Biochemist: A lysine stands out on this target, its long charged arm rising from a helical face of alanines, valine and aspartates. The protein is a helicase-associated domain-containing protein from Prevotella, possibly just one domain of it, and the binder is a nanobody, numbered sequentially along its chain.

The target is MAEKKSRAEAWQDKYDALCAYVKVHRQFPDKKKEESRGLLNWWKYNKKRIKQGKMDQRRIEMLQKLSDMRDEAYIKF

The starting nanobody is QVQLQESGGGLVQAGGSLRLSCAVSGIAVSLFNMYWYRQAPGKQRELVAIILRSGKTVYADSAKGRFTISRDNTKNTVYLQMDNLKPEDTAVYYCNAERGSLNYWGQGTQVTVSS

In silico complex, binder last:
């Protein structure tokens, strides 16, 4: 596809990538890898938007479900 | 109607290979996140491999380096190539398609690896 990816599609792709990793590993990816840093920055950006009241409830619930898939010992943020 | 049909299971000697197929109708596999799970007798179902809508793949540690998930959009089919099989890989393998609230499962195919 030559057309620009929508903001919603870009958000979903990041969500899916992080979610897939956590489903398999039960923790967020290692921040030392460049591709992992992008996903972690994306996560932090979304958390900031929730604190600012700038995120719809559906996405808040999706992010909560993603977070809940992690083992408790690995939840830092 | 959405249908996922696994095939390609069977009995194989340790060290051997099998290729599982998940033929899909009613949805386009290119638009879904596609998963292989397996369940051995007496154990919980476990995730083996993922191919995301984007094409990115993720593997469980038990599968990494031995199994390869792939997708053929023209045949609307997802594959799991399983190499260097071990008795511990014996399980029913399930194909799963997921997109948002949509979630579809196949009936499973038996893989048995003898020592």
């Amino acid at each position: 596809m030559a057309e620009k990816k929508s903001r919603a599609e870009a958000w979903q792709d990041k969500y899916d990538a992080l979610c897939a990793y956590v489903k398999v590993h039960r923790q967020f990816p290692d921040k030392k890898k460049e591709e992992s840093r992008g996903l972690l920055n994306w996560w932090k950006y979304n958390k900031k938007r929730i604190k600012q009241g700038k995120m719809d409830q559906r996405r808040i619930e999706m992010l909560q479900k993603l977070s809940d898939m992690r083992d408790e010992a690995y939840i830092k943020f | 109607q959405v249908q996922l049909q696994e095939s390609g299971g069977g009995l194989v000697q340790a060290g051997g290979s099998l290729r599982l197929s998940c033929a899909v109708s009613g949805i386009a596999v290119s638009l879904f996140n596609m998963y292989w799970y397996r369940q051995a007798p007496g154990k919980q179902r476990e995730l083996v491999a993922i191919i995301l809508r984007s094409g990115k793949t993720v593997y469980a540690d038990s599968a990494k380096g031995r199994f390869t998930i792939s997708r053929d959009n023209t045949k609307n089919t997802v594959y799991l190539q399983m190499d260097n099989l071990k008795p511990e890989d014996t399980a029913v393998y399930y194909c799963n398609a997921e997109r948002g609230s949509l979630n579809y499962w196949g009936q499973g195919t038996q893989v048995t690896v003898s020592s």

How do they meet?

Structural biologist: All the structures and binding outcomes here are predictions, with no measurements behind them. That lysine, the target's Lys23, hydrogen bonds to Tyr35 in the binder's CDR1 and touches framework Leu47. From CDR2, Ile50 and Val58 cover the target's Ala20 and Val24, Leu52 lies across Asp16, Ala17 and Ala20, Lys56 rests on Ala17, and Arg53 forms a salt bridge with Asp13.

Biochemist: Take the starting nanobody as the parent, meaning the best design so far. Does a mutant with tyrosine 35 to tryptophan and leucine 52 to isoleucine outperform it?

Structural biologist: No, it is predicted to underperform, and it has no reliable placement on the target. Tryptophan lacks the hydroxyl that the binder's Tyr35 offers Lys23, but the two mutations can't be separated here.

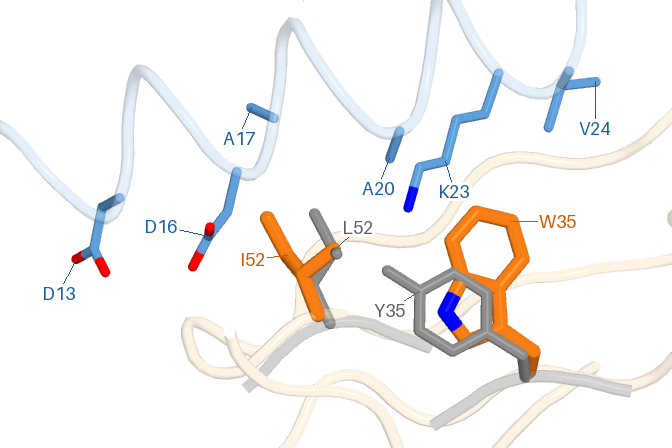
Leucine 52 to isoleucine and tyrosine 35 to tryptophan near the target's Asp16, Ala20 and Lys23, with old side chains gray, new ones orange and target residues blue. Here and below, any dashes link polar atoms that lie close in one sampled model; the text goes by what most predictions agree on, which may be fewer bonds.

Biochemist: With leucine 52 to arginine and valine 58 to threonine, is the complex more or less stable?

Structural biologist: Far less stable, by prediction, with no convincing binding geometry. Both original side chains touch the target's Ala20, so making them polar plausibly spoils a hydrophobic contact.

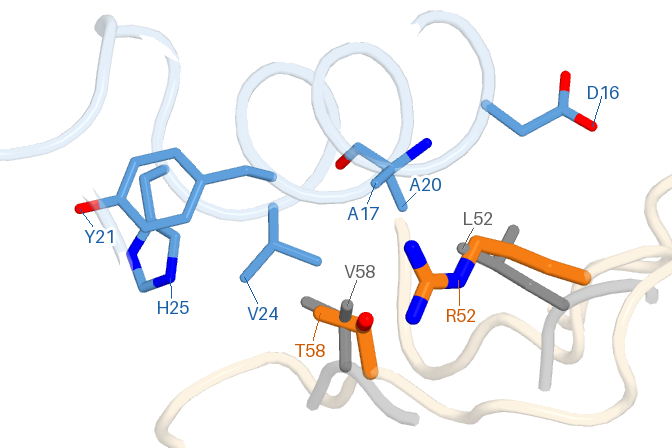
Leucine 52 to arginine and valine 58 to threonine, with the target's Asp16, Ala20 and Val24.

Biochemist: Is leucine 52 to isoleucine with lysine 56 to phenylalanine an improvement or a regression?

Structural biologist: A predicted improvement, and it becomes the parent. Ile52 keeps the target's Asp16 and Ala17 but leaves Ala20. Phe56 keeps Ala17 and reaches the target's Leu39, a natural partner for a nonpolar ring. The binder's Val58 also gains Tyr21, Ser54 meets Asp13, and Tyr35 settles against Lys23. The credit belongs to the pair.

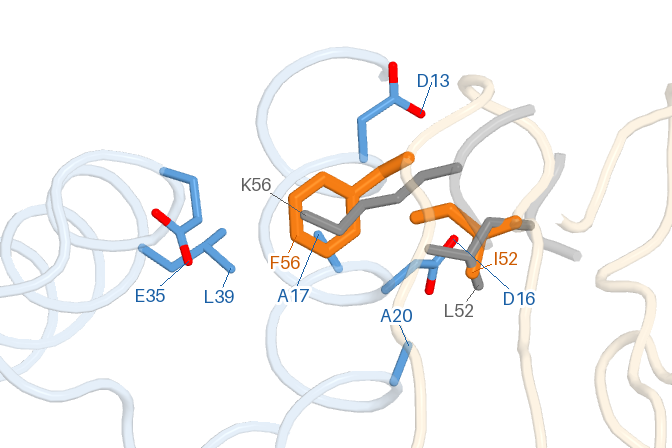
Leucine 52 to isoleucine and lysine 56 to phenylalanine, with the target's Asp16, Ala17 and Leu39.

Biochemist: How about valine 58 to threonine with glutamate 98 to phenylalanine: better, worse or equivalent?

Structural biologist: A much worse binder, as modelled. Thr58 gains a hydrogen bond to the target's His25 but loses Tyr21. In CDR3, Phe98 only grazes the target's Lys23, as glutamate does, and offers it no opposite charge. Either loss could outweigh the new bond.

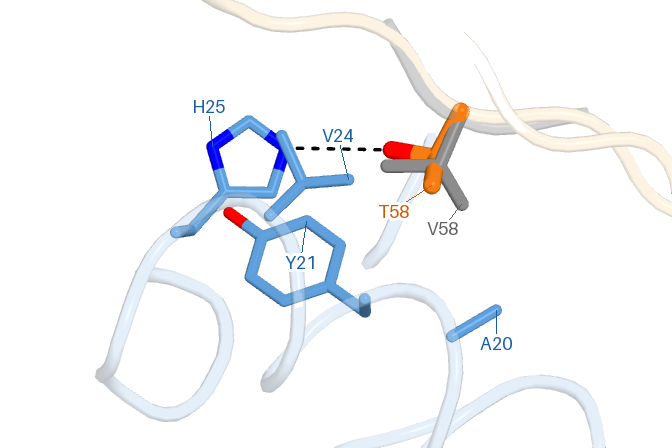
Valine 58 to threonine, with the target's Ala20, Tyr21, Val24 and His25.

Biochemist: Is tyrosine 59 to serine worth pursuing?

Structural biologist: Not for binding, which is predicted to be about unchanged. The binder's Tyr59 hydrogen bonds to the target's His25 through the backbone, whereas serine just brushes Val24 and His25. The binder's Asp61 picks up a hydrogen bond to His25, perhaps compensating. The parent stays.

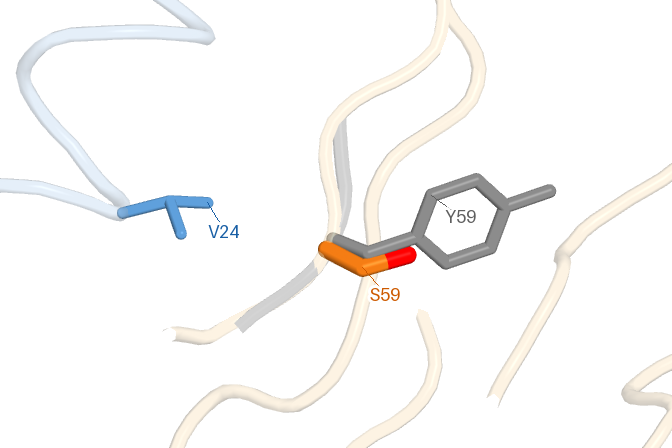
Tyrosine 59 to serine, beside the target's Val24.

Biochemist: With serine 54 to tyrosine and phenylalanine 56 to leucine, would the binder hold on more firmly?

Structural biologist: No, the expected hold is far weaker, and the arrangement is uncertain. Tyrosine might crowd the target's Asp13, where serine sits, or leucine might fall short of the ring's contacts with Ala17 and Leu39.

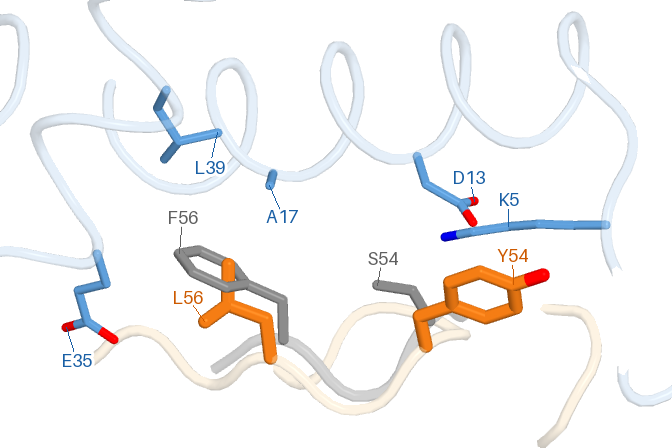
Serine 54 to tyrosine and phenylalanine 56 to leucine, with the target's Asp13, Ala17 and Leu39.

Biochemist: Does isoleucine 50 to phenylalanine with valine 58 to isoleucine outperform the parent?

Structural biologist: No, its predicted binding falls far short, with no trustworthy pose. Both mutations add bulk over the target's Ala20 and Val24. I suspect there is too little room, even for hydrophobic additions.

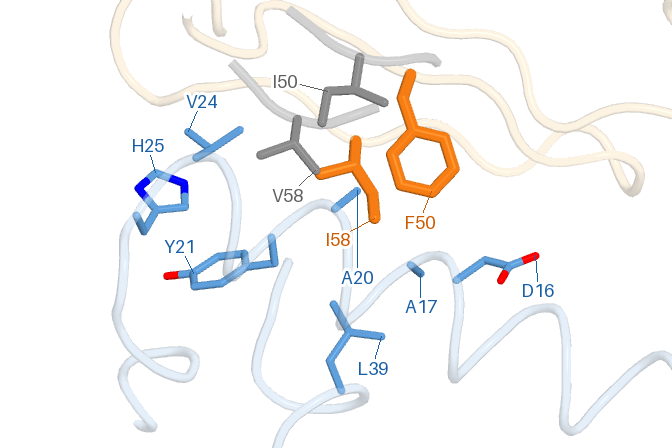
Isoleucine 50 to phenylalanine and valine 58 to isoleucine, with the target's Ala20, Tyr21 and Val24.

Biochemist: What do tyrosine 35 to glutamate and valine 58 to tyrosine do to the complex's stability?

Structural biologist: They lower it, in the prediction. The binder's Glu35 and Glu98 both form salt bridges with Lys23. But Tyr58 trades the target's Val24 for Ala17, while the binder's Phe56 loses Ala17 and Leu39, and Ser54 loses Asp13. The larger residue at 58 seems to displace its neighbour, costing more than the charge pairs return.

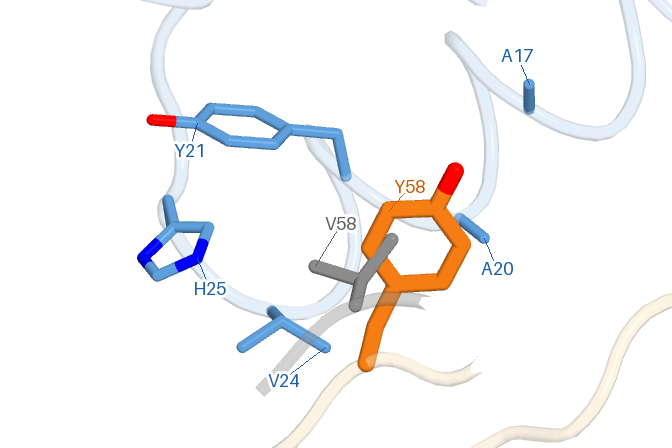
Valine 58 to tyrosine, with the target's Ala17, Ala20, Tyr21 and Val24.

Biochemist: Is tyrosine 35 to glutamine with serine 54 to arginine a step forward or back?

Structural biologist: Neither; predicted binding is on par, so the parent stands. Gln35 preserves the hydrogen bond to the target's Lys23 without the ring's packing. Arg54 adds a salt bridge to Asp13, and the binder's Glu98 adds one to Lys23. Exposed charge pairs compete with water, which may explain the lack of a net gain.

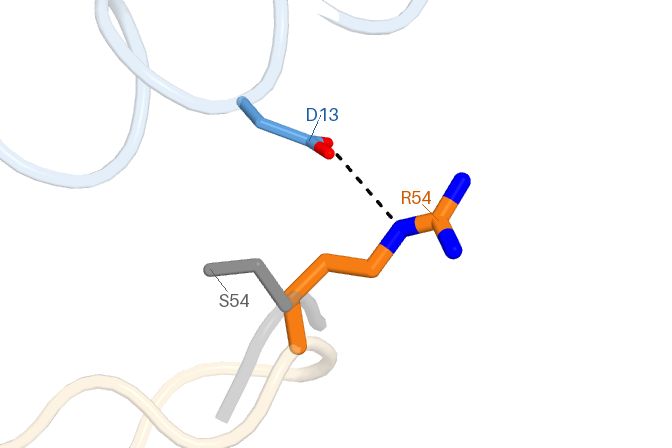
Serine 54 to arginine, beside the target's Asp13.

Biochemist: How would you rate phenylalanine 32 to tyrosine?

Structural biologist: Equivalent in predicted binding, and not kept. Neither ring at this CDR1 position makes lasting contact with the target. The salt bridge from the binder's Glu98 to Lys23 appears again, without evident benefit.

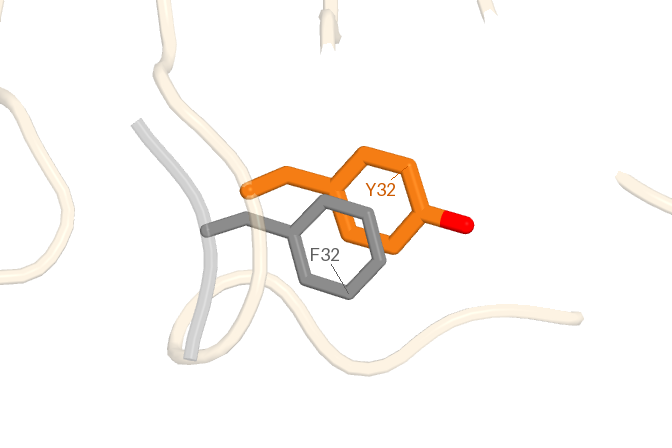
Phenylalanine 32 to tyrosine, with no target residue near enough to show.

Biochemist: Is asparagine 33 to histidine with tyrosine 59 to methionine worth taking further?

Structural biologist: Yes, it is predicted to bind better, and it becomes the parent. In CDR1, Asn33 makes no consistent contact, whereas His33 lies against the target's Asp16. Met59 gives up the backbone bond to His25 and only skims it and Val24. The binder's Ile50 gains packing with Lys23 as Tyr35 loses it. Histidine's new contact is an attractive explanation, but it isn't isolated.

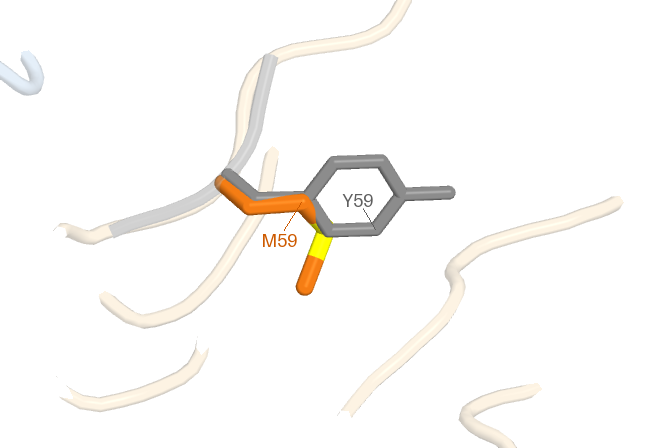
Tyrosine 59 to methionine, with no target residue close enough to draw.

Biochemist: Would arginine 99 to aspartate tighten the grip?

Structural biologist: No, the computed grip is about as firm as before, and the parent stays. This CDR3 position stays clear of the target with either charge. The binder's Arg53 gains a salt bridge to Asp16, to little apparent effect.

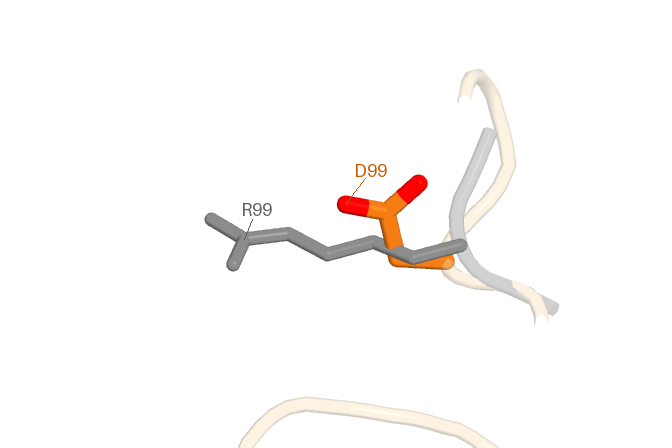
Arginine 99 to aspartate, with no target residue within drawing range.

Biochemist: Does tyrosine 35 to valine with isoleucine 52 to lysine beat the parent?

Structural biologist: No, it is predicted to do far worse, and finds no dependable position. Valine can't hydrogen bond to the target's Lys23. Lysine might seem a match for Asp16, but it replaces a compact nonpolar group that also touches Ala17. Either could be responsible.

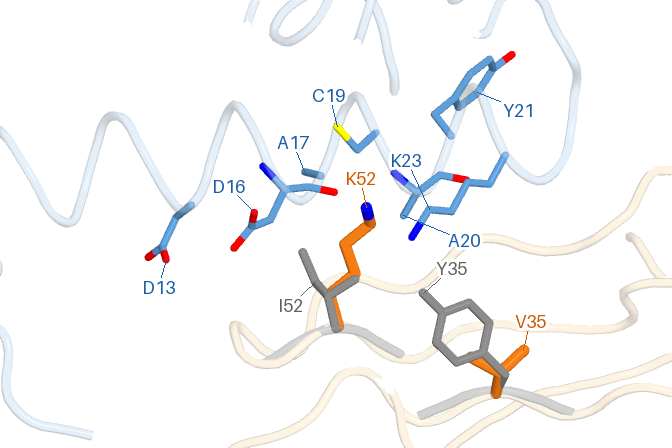
Isoleucine 52 to lysine and tyrosine 35 to valine, laid onto the parent's pose, with the target's Asp16, Ala17 and Lys23.

Biochemist: Would alanine 28 to isoleucine with phenylalanine 56 to leucine make the complex more or less stable?

Structural biologist: Much less stable, as computed. Leu56 loses the target's Leu39 and hardly reaches Ala17, and the binder's Ser54 loses Asp13. Position 28 in CDR1 is out of contact before and after, so the missing ring is the likelier cause.

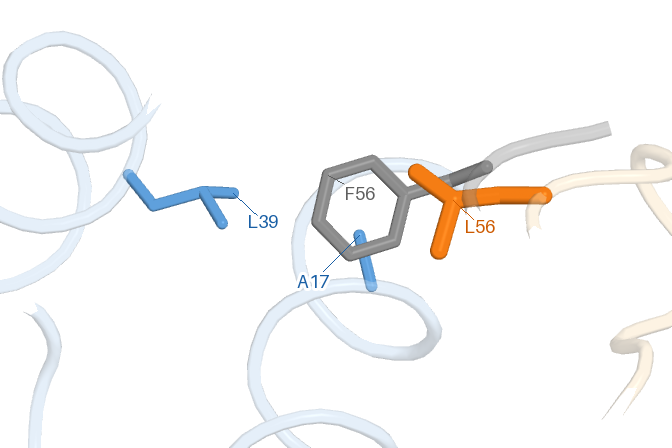
Phenylalanine 56 to leucine, with the target's Ala17 and Leu39.

Biochemist: Is isoleucine 52 to valine with methionine 59 to tryptophan an improvement or a regression?

Structural biologist: Neither; it is predicted to match the parent, which stays. Val52 keeps the target's Asp16 and lets go of Ala17, while Trp59 restores the backbone hydrogen bond to His25. Both could be neutral, or they could cancel.

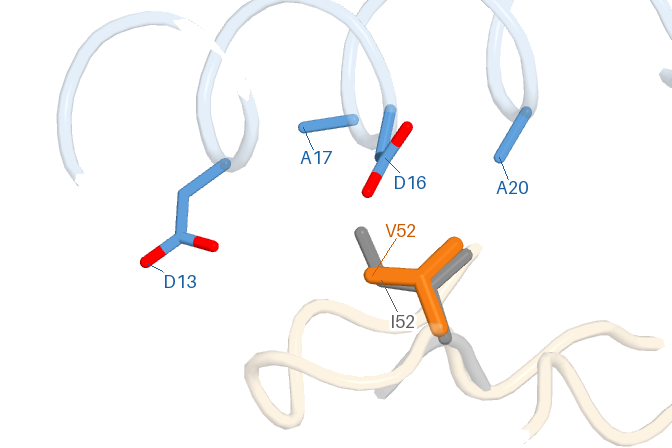
Isoleucine 52 to valine, with the target's Asp16, Ala17 and Ala20.

Biochemist: What is your verdict on isoleucine 52 to arginine with methionine 59 to isoleucine?

Structural biologist: A far worse binder in the prediction, with no credible docking. The binder's position 59 has tolerated varied side chains, so suspicion falls on arginine, probably too long and polar for the spot against the target's Asp16 and Ala17.

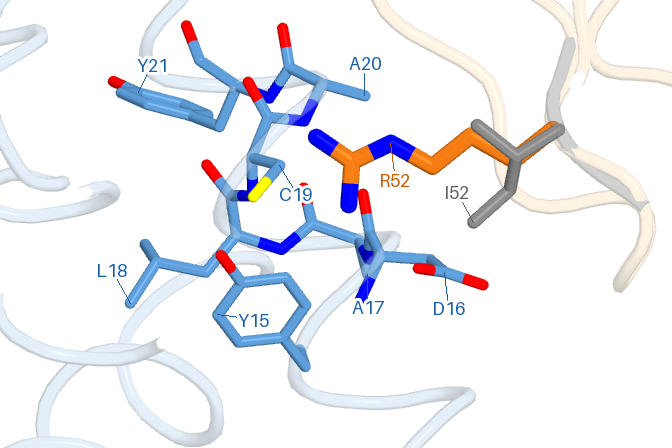
Isoleucine 52 to arginine, laid onto the parent's pose, with the target's Asp16, Ala17 and Ala20.

Biochemist: Is isoleucine 50 to threonine with glutamate 98 to tyrosine worth pursuing?

Structural biologist: No, predicted binding is much worse. Ile50 covers the target's Ala20, Lys23 and Val24, while the smaller, polar threonine makes only glancing contact with Ala20 and Val24. Tyr98 loses glutamate's light touch on Lys23. Thinner hydrophobic cover is a plausible cause, though the lost charge may contribute.

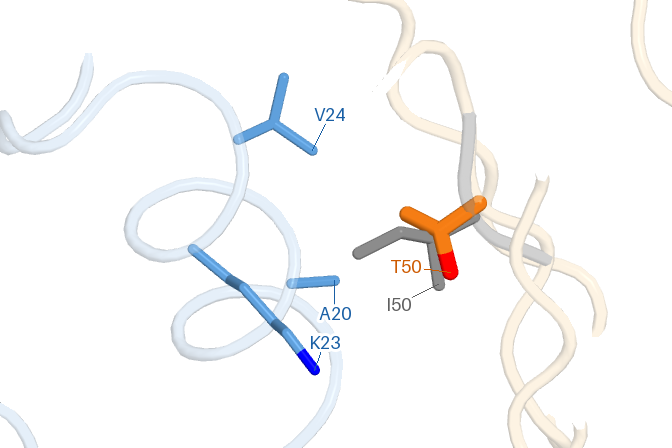
Isoleucine 50 to threonine, with the target's Ala20, Lys23 and Val24.

Biochemist: Would isoleucine 52 to aspartate with valine 58 to leucine hold the target more firmly?

Structural biologist: No, far less firmly by prediction, and without a well-defined pose. Aspartate would face the like charge of the target's Asp16, and leucine may fit poorly where valine meets Ala20, Tyr21 and Val24.

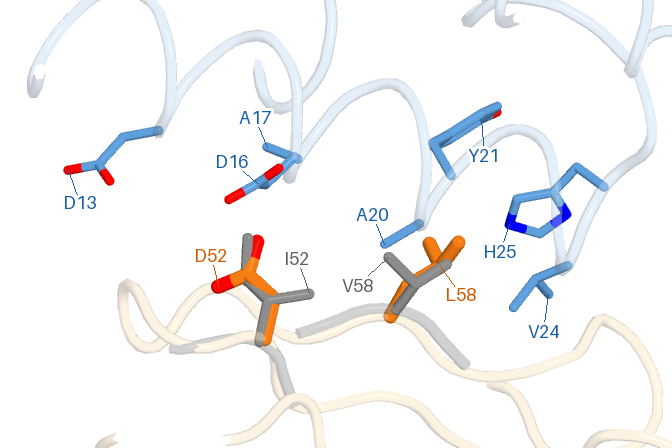
Isoleucine 52 to aspartate and valine 58 to leucine, laid onto the parent's pose, with the target's Asp16, Tyr21 and Val24.

Biochemist: Does isoleucine 52 to valine alone outperform the parent?

Structural biologist: Yes, it is predicted to, and it is carried forward. Val52 stays against the target's Asp16 and releases Ala17. Losing a contact doesn't explain a gain, though a shorter branch may let the surfaces settle more comfortably. The result also suggests that Trp59 offsets this benefit in the paired mutant.

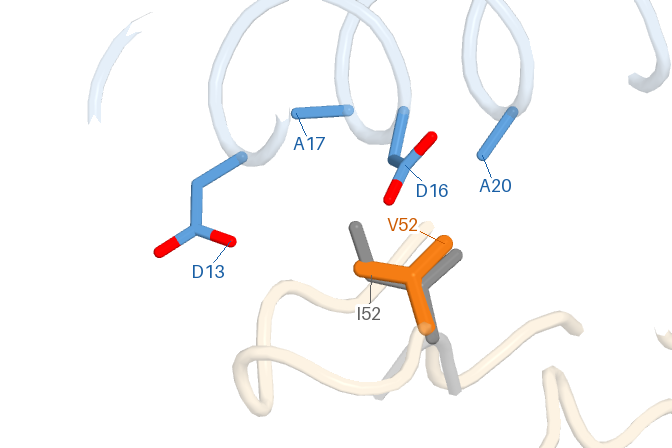
Isoleucine 52 to valine, with the target's Asp13, Asp16, Ala17 and Ala20.

Biochemist: Which design is best overall?

Structural biologist: That one, with His33, Val52, Phe56 and Met59 in place of the starting residues. It is predicted to bind far better than the start, though its modelled interface carries only moderate confidence.

Its sequence is QVQLQESGGGLVQAGGSLRLSCAVSGIAVSLFHMYWYRQAPGKQRELVAIIVRSGFTVMADSAKGRFTISRDNTKNTVYLQMDNLKPEDTAVYYCNAERGSLNYWGQGTQVTVSS

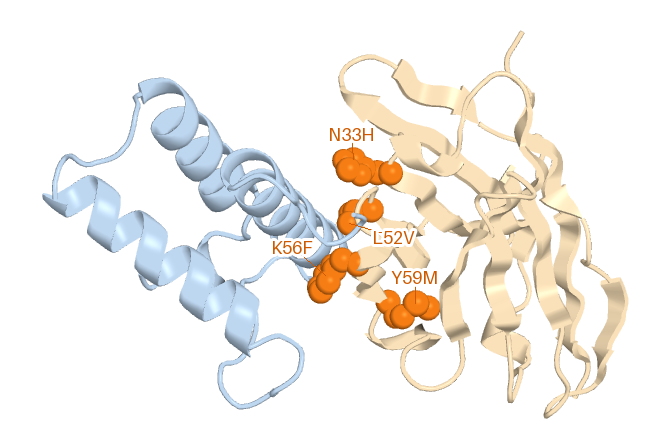
The final complex, with the target pale blue, the binder pale orange and side chains that differ from the start as orange spheres.

Biochemist: So what does this target want from a binder?

Structural biologist: The predictions favor closely sized hydrophobic side chains along its helix: the binder's Leu47, Ile50 and Val58 around the target's Val24, with Ile50 and Val58 also covering Ala20. They favor an aromatic ring at 56 reaching Ala17 and Leu39, and a small nonpolar residue at 52, preferably valine, against Asp16, which the binder's His33 also touches.

The target's Lys23 suits polar partners, here a hydrogen bond from Tyr35 and a salt bridge from Glu98. At the rim, the binder's Ser54 meets Asp13, and framework Lys64 pairs with Glu35 despite lying near the target's like-charged Lys33.

The predictions argue against charge at 52, bulkier or polar replacements at 50 and 58, and leucine at 56, although those all come from paired mutations. Changes at the noncontacting positions 32 and 99 do little, and extra salt bridges bring no clear predicted gain.